Client: Which surface does my minibinder cover? The target is the nucleoid-associated protein HOP22_04425 from Nitrospiraceae.

Target: MKNPLGNMGNILKQAQAMQTKMAKVQEQASTKTATGTAGGGSVRVTANGAMEIVSIVIDPEVVKSGDVEMVQDLVMVASNDALKRAREVMAEEMKSVTGGMNVPGLL

Starting binder: SSLEFAKLYVRMQGEKEGLPDVAKKAVEKLDKKEKALKEAGMTDNQLANAALYFYFTAAWEARLSQ

The predicted pose of the binder on its target:
Amino acid sequence: MKNPLGNMGNILKQAQAMQTKMAKVQEQASTKTATGTAGGGSVRVTANGAMEIVSIVIDPEVVKSGDVEMVQDLVMVASNDALKRAREVMAEEMKSVTGGMNVPGLL
Amino acid sequence: SSLEFAKLYVRMQGEKEGLPDVAKKAVEKLDKKEKALKEAGMTDNQLANAALYFYFTAAWEARLSQ
Repeated sequence: MKNPLGNMGNILKQAQAMQTKMAKVQEQASTKTATGTAGGGSVRVTANGAMEIVSIVIDPEVVKSGDVEMVQDLVMVASNDALKRAREVMAEEMKSVTGGMNVPGLL
Repeated sequence: SSLEFAKLYVRMQGEKEGLPDVAKKAVEKLDKKEKALKEAGMTDNQLANAALYFYFTAAWEARLSQ
């Protein structure tokens, strides 16, 4: 019988286990959130691990300035910051897929 | 070896999921690091897991980016 095929079966089991763990992390993505800010905190945006914006909070004083382009820029910056941070939260959650094993120098 | 089978699996899975370039880059990333990782004490099975990890995390990122 072919010994190399036995090694293939072991790798398939490892791949399936890893895929199952990643699917679990992905299913819970919307329960994980991160907050991005702009303008010294005058705009605060929250995103989830499914890459959805779930809230935007804007300091009324910034709106009262009447500078629409500034408000749009601050929202854009805070939103991109929130999405970046949400991706980082999910990347950290994905480390659990290795069963807690460190993979030094790879990330 | 377990590493060789993991690389084969990654290539096949990349084709199946419509991400052949992601799979190719994951294998290449490991190929470039293999000697250093072995010298750092990683076993054949740990390298196999690294190959799988590179692909699955890159595939996840690709789906988020469209």

Consultant: It covers a largely greasy surface: a target helix running from N7 to Q26, the loop around M51, a second helical stretch from R87 to T98, and the tail around L106. The binder's third helix makes most of the contact, helped by its first. All structures and outcomes here are computed, and none is confirmed by experiment.

Client: Does N49L make the association less stable?

Consultant: Yes, it is predicted to be less stable. The binder's N49, on helix 3, hydrogen bonds to target Q14. Leucine cannot make that bond, which may be why this design has no reliable pose.

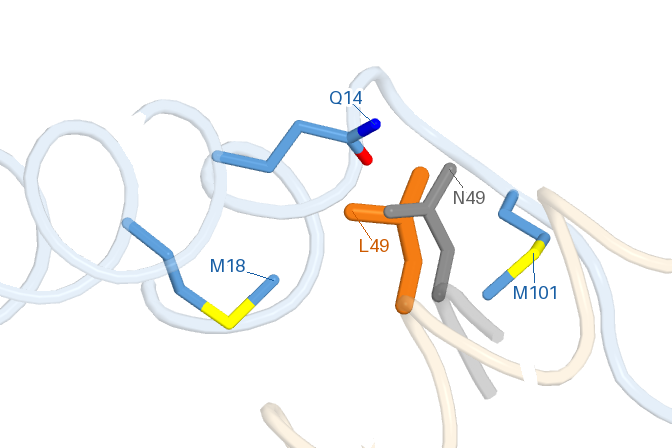
N49L beside target Q14, M18 and M101, with the old side chain gray, the new one orange and target residues blue. These views use one predicted model apiece and draw its polar contacts as dashes; a bond that most other predictions lack is treated as absent in the text.

Client: Tell me if L37Y with F56V compromises binding.

Consultant: Yes, predicted binding is compromised. Binder L37, on helix 2, only grazes target P104, while F56, on helix 3, lies against target A15, M18, Q19 and M22. Valine is probably too short to cover that patch, but the complex is too uncertain to show it, and the tyrosine could share the blame.

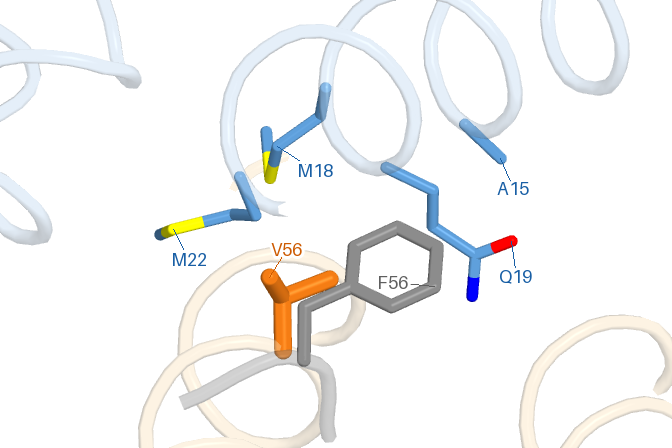
F56V with target A15, M18, Q19 and M22.

Client: Is Y9K with N49F deleterious?

Consultant: Yes, it is predicted to be deleterious. Binder Y9, on helix 1, rests on target L12 and A15, a nonpolar spot that seems ill suited to lysine's charge. Phenylalanine also cannot hydrogen bond to target Q14. No dependable pose emerges, and either mutation could be responsible.

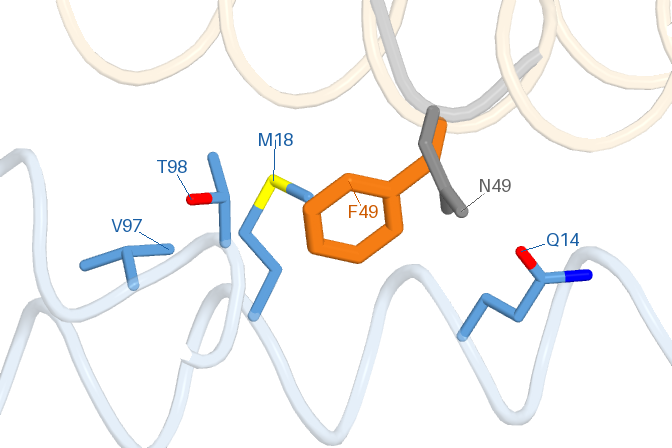
N49F laid onto the earlier design's pose, with target Q14, M18, V97 and T98.

Client: Could you let me know whether Q46M with F54I is likely to hurt the interaction?

Consultant: No, the predicted interaction stays about the same. On helix 3, methionine brushes target M101 as glutamine does, and isoleucine takes over phenylalanine's contact with target L106. Binder K29 and Y53 gain some packing without clear benefit, so the starting design remains the current lead.

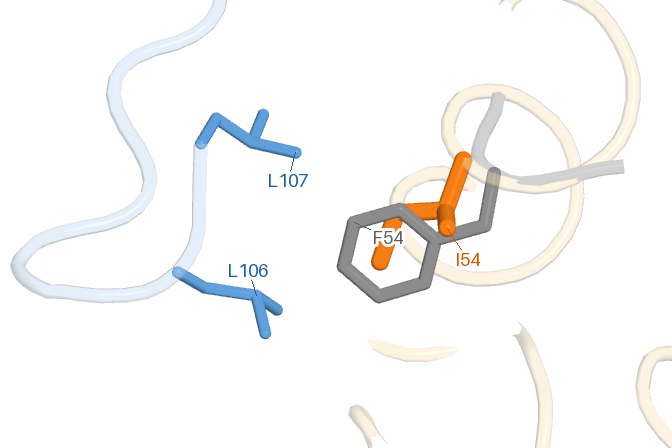
F54I with target L106 and L107.

Client: Would you keep or drop F5Q with E61W?

Consultant: Keep it; predicted binding improves greatly, making this the current lead. On helix 1, glutamine keeps phenylalanine's contacts with target M8 and I11 but leaves N7. On helix 3, tryptophan still lies against target R87, without glutamate's salt bridge. An aromatic ring can pair well with arginine, but these contacts don't explain so large a gain or show which mutation earns it.

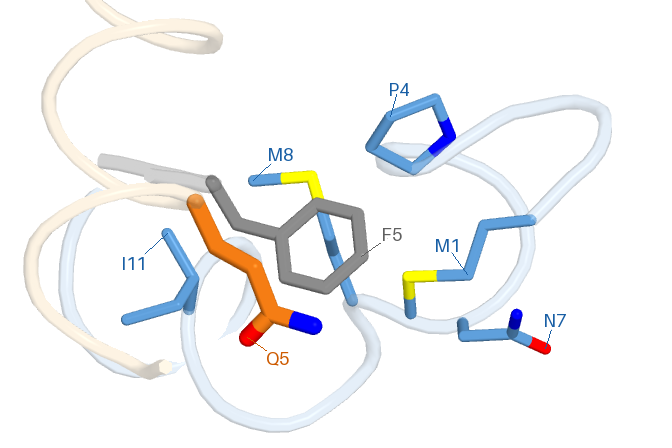
F5Q with target M1, P4, N7, M8 and I11.

Client: Quick question: does Y9L with N49Y make it bind better?

Consultant: No, it is predicted to bind worse. Leucine retains target I11 and L12 but misses A15. The new tyrosine reaches target M18, T98 and M101 and hydrogen bonds to the V97 backbone, yet binder positions 45 and 49 both lose their bonds to target Q14. The new contacts apparently fail to repay those losses.

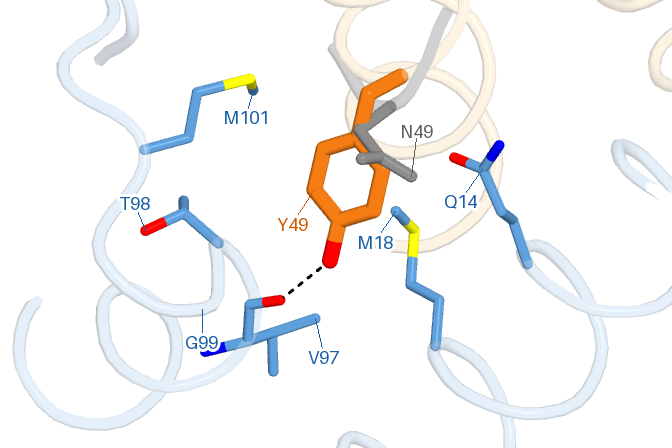
N49Y with target Q14, M18, V97, T98, G99 and M101.

Client: Does Y53E make the association less stable?

Consultant: Yes, modelled stability falls. The binder's Y53, midway along helix 3, nestles among target M18, M22, M94, T98 and L107. Glutamate keeps only M18 and T98, hydrogen bonding to the latter. Putting a charge in place of a broad ring in this greasy pocket probably costs more than the bond returns.

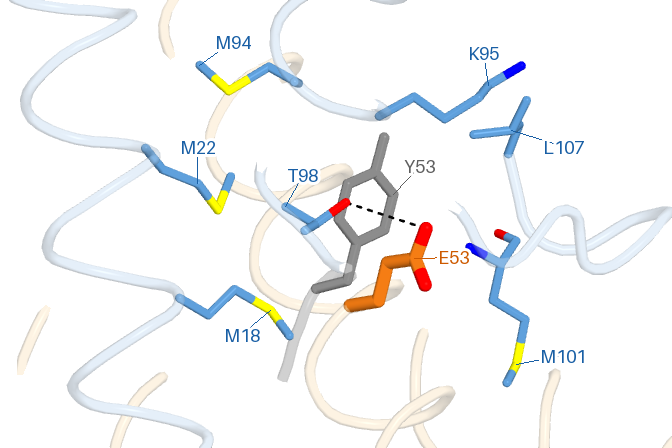
Y53E with target M18, M22, M94, K95, T98, M101 and L107.

Client: Tell me if F54L compromises binding.

Consultant: It doesn't; it strengthens predicted binding and joins the current lead. Phenylalanine contacts target L106, whereas leucine contacts both L106 and L107. Binder K29 and L37 also settle against L106, suggesting that the smaller side chain lets the target's tail fit more snugly.

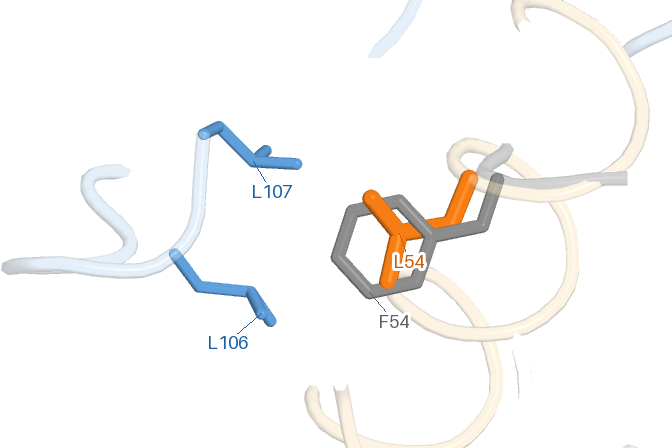
F54L with target L106 and L107.

Client: Is M12I with F56L deleterious?

Consultant: No, it is predicted to be neutral, so the current lead stands. On helix 1, isoleucine preserves methionine's contact with target L5. Leucine at binder position 56 loses target A15 but holds M18, Q19 and M22, so a ring seems dispensable there if enough nonpolar reach remains.

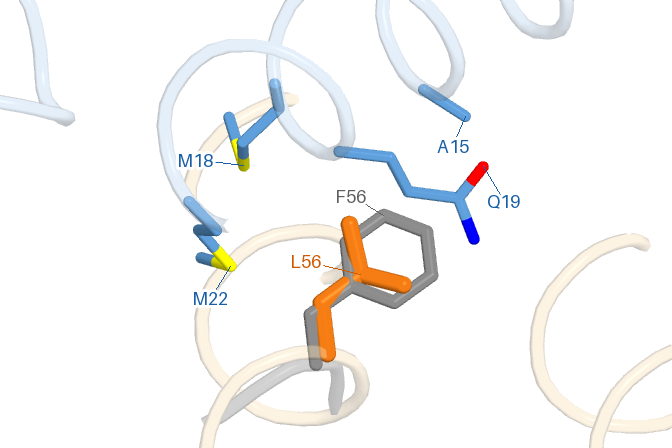
F56L with target A15, M18, Q19 and M22.

Client: Is Y9D with N49D likely to hurt the interaction?

Consultant: Yes, it is expected to hurt badly. In the current lead, Y9 covers target I11, L12 and A15, and N49 hydrogen bonds to target Q14. The variant has no trustworthy pose. Burying short, charged aspartates near nonpolar surface is plausibly costly, though their separate effects are unknown.

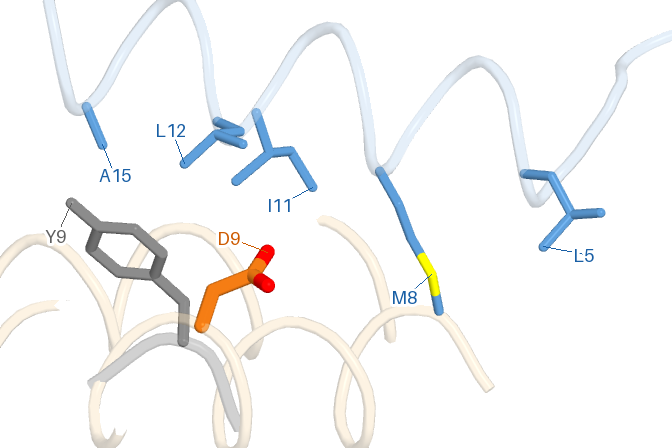
Y9D with target L5, M8, I11, L12 and A15.

Client: Would you keep or drop T57F with W61E?

Consultant: Keep it as the current lead; computed binding improves. On helix 3, threonine touches target M22, while phenylalanine reaches across to R87, A91 and M94. Glutamate gives up tryptophan's packing on target R87 and M90 but restores the R87 salt bridge. Binder Y53 also gains a hydrogen bond to the target's A91 backbone, although some packing on target I11 and L106 goes. A firmer hold on this helix may explain the pair's gain.

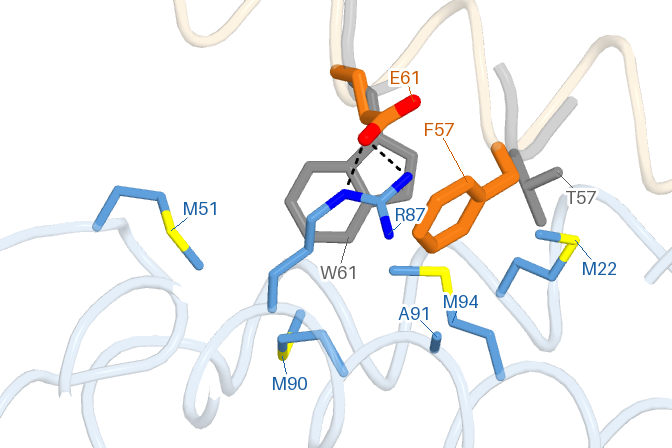
T57F and W61E with target M22, M51, R87, M90, A91 and M94.

Client: Does K16E with A58L make it bind better?

Consultant: Yes, predicted binding goes up, and both enter the current lead. Binder position 16, on helix 1, has no lasting target contact either way. On helix 3, leucine just reaches target R87 and L107, where alanine makes no steady contact. Binder K33, F57 and E61 gain packing on target G105, L107 and R87, respectively. The benefit may be indirect, and neither mutation can claim it alone.

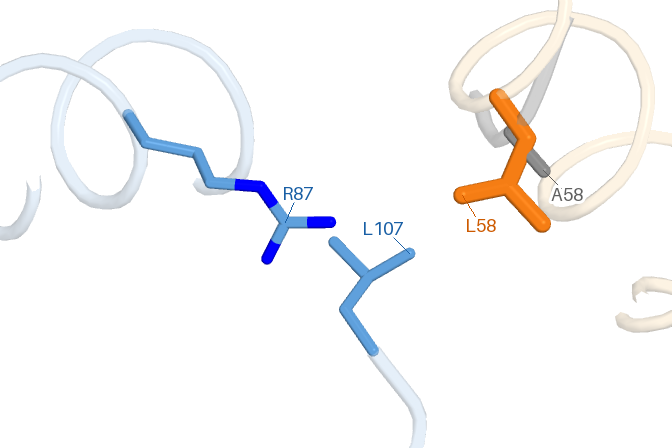
A58L with target R87 and L107.

Client: Does E17M with E61P make the association less stable?

Consultant: Yes, far less stable in the prediction. Binder E17, on helix 1, only skims target Q19, and methionine makes no steady contact. Proline abandons the salt bridge and packing with target R87, and may distort helix 3. Binder Y53 also loses its bond to the target's A91 backbone. Proline is the likelier culprit, though it isn't tested alone.

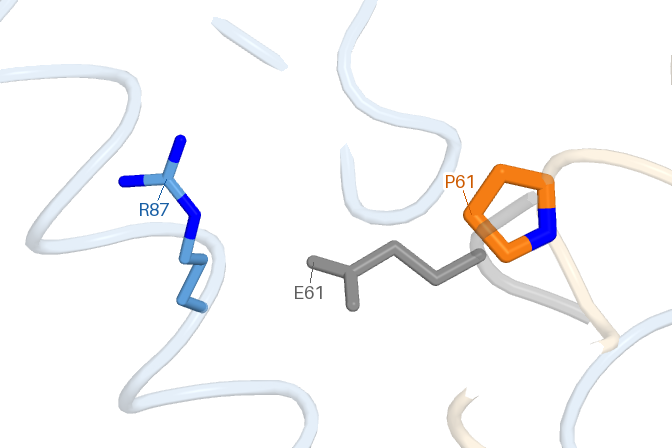
E61P with target R87.

Client: Tell me if S2M with L54I compromises binding.

Consultant: No, predicted binding is intact but no better, so neither is carried forward. At the start of helix 1, methionine rests on target I11, which serine hardly reaches. Isoleucine holds target L106 and L107 as leucine does. Binder Y53 gains target M101 while binder M42 loses M101 and V103, so the changes may offset each other.

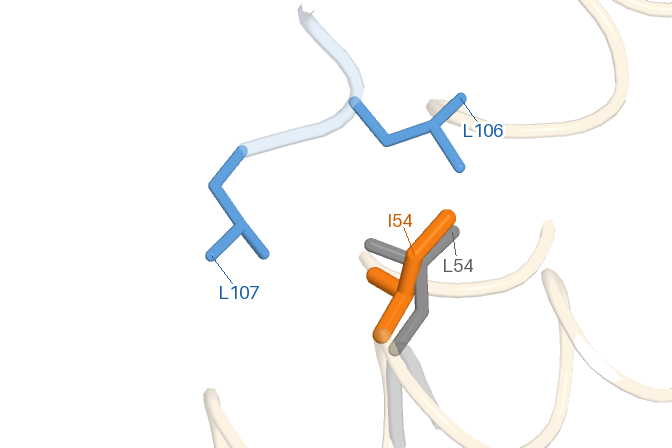
L54I with target L106 and L107.

Client: Is Q5R with E61W deleterious?

Consultant: Yes, it is predicted to be severely deleterious. Arginine keeps target M8 but swaps I11 for N7. Tryptophan lies against target M51 and R87, forfeiting the salt bridge. Since W61 also appears in an earlier, much improved design, the trouble may be the arginine, or tryptophan's fit now that binder F57 and L58 sit nearby.

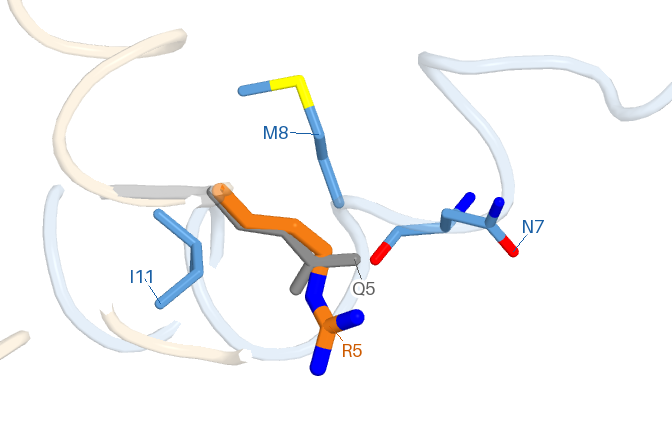
Q5R with target N7, M8 and I11.

Client: Is L37E with F57T likely to hurt the interaction?

Consultant: Yes, the predicted interaction suffers greatly. Binder L37 now rests on target V103, and glutamate loses that contact. Binder F57 spans target R87, M90, A91, M94 and L107, whereas threonine merely grazes M22 and L107. Both mutations remove nonpolar packing, which probably explains the drop.

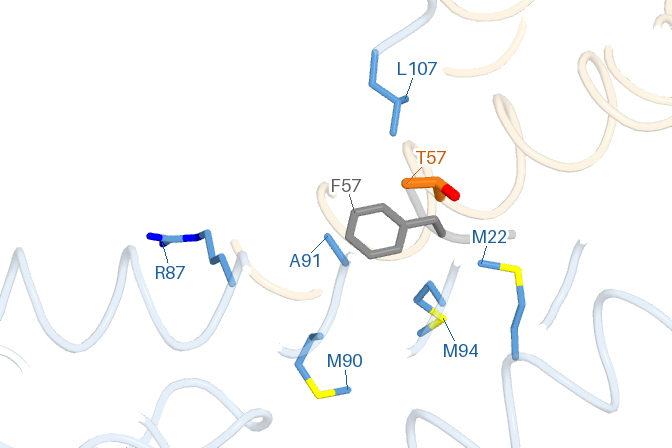
F57T with target M22, R87, M90, A91, M94 and L107.

Client: Which design is best overall?

Consultant: The current lead, carrying F5Q, K16E, F54L, T57F and A58L, with position 61 back at glutamate. It is predicted to bind far better than the starting design, and its interface is modelled with confidence.

Final binder: SSLEQAKLYVRMQGEEEGLPDVAKKAVEKLDKKEKALKEAGMTDNQLANAALYLYFFLAWEARLSQ

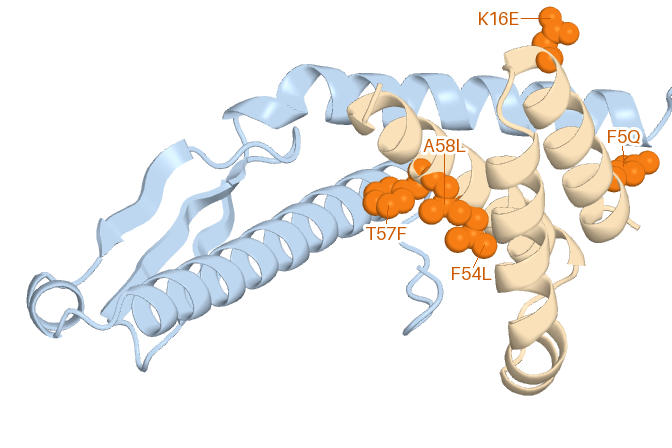
The whole final complex, with the target pale blue, the binder pale orange and side chains that differ from the start as orange spheres.

Client: What does this target want from a binder?

Consultant: The predictions favor a broad nonpolar face on binder helix 3. Aromatic Y53, F57 and W60 cover the target's methionine-rich surface around M22, M90 and M94, while L52 and phenylalanine or leucine at 56 cover M18. Leucine at 54, or perhaps isoleucine, suits target L106 and L107. On helix 1, they favor Y9 against target L12 and A15, with Q5 beside M8 and I11.

Polar side chains suit particular spots: binder N45 hydrogen bonds to target Q14, and binder E61 pairs with target R87. Asparagine is also preferred at binder position 49, although it ends up against target M18 without its Q14 bond. The predictions argue against glutamate at 53 and leucine at 49 and, on evidence from paired mutations, against charges at 9 or 37, small side chains at 56 or 57, and proline at 61.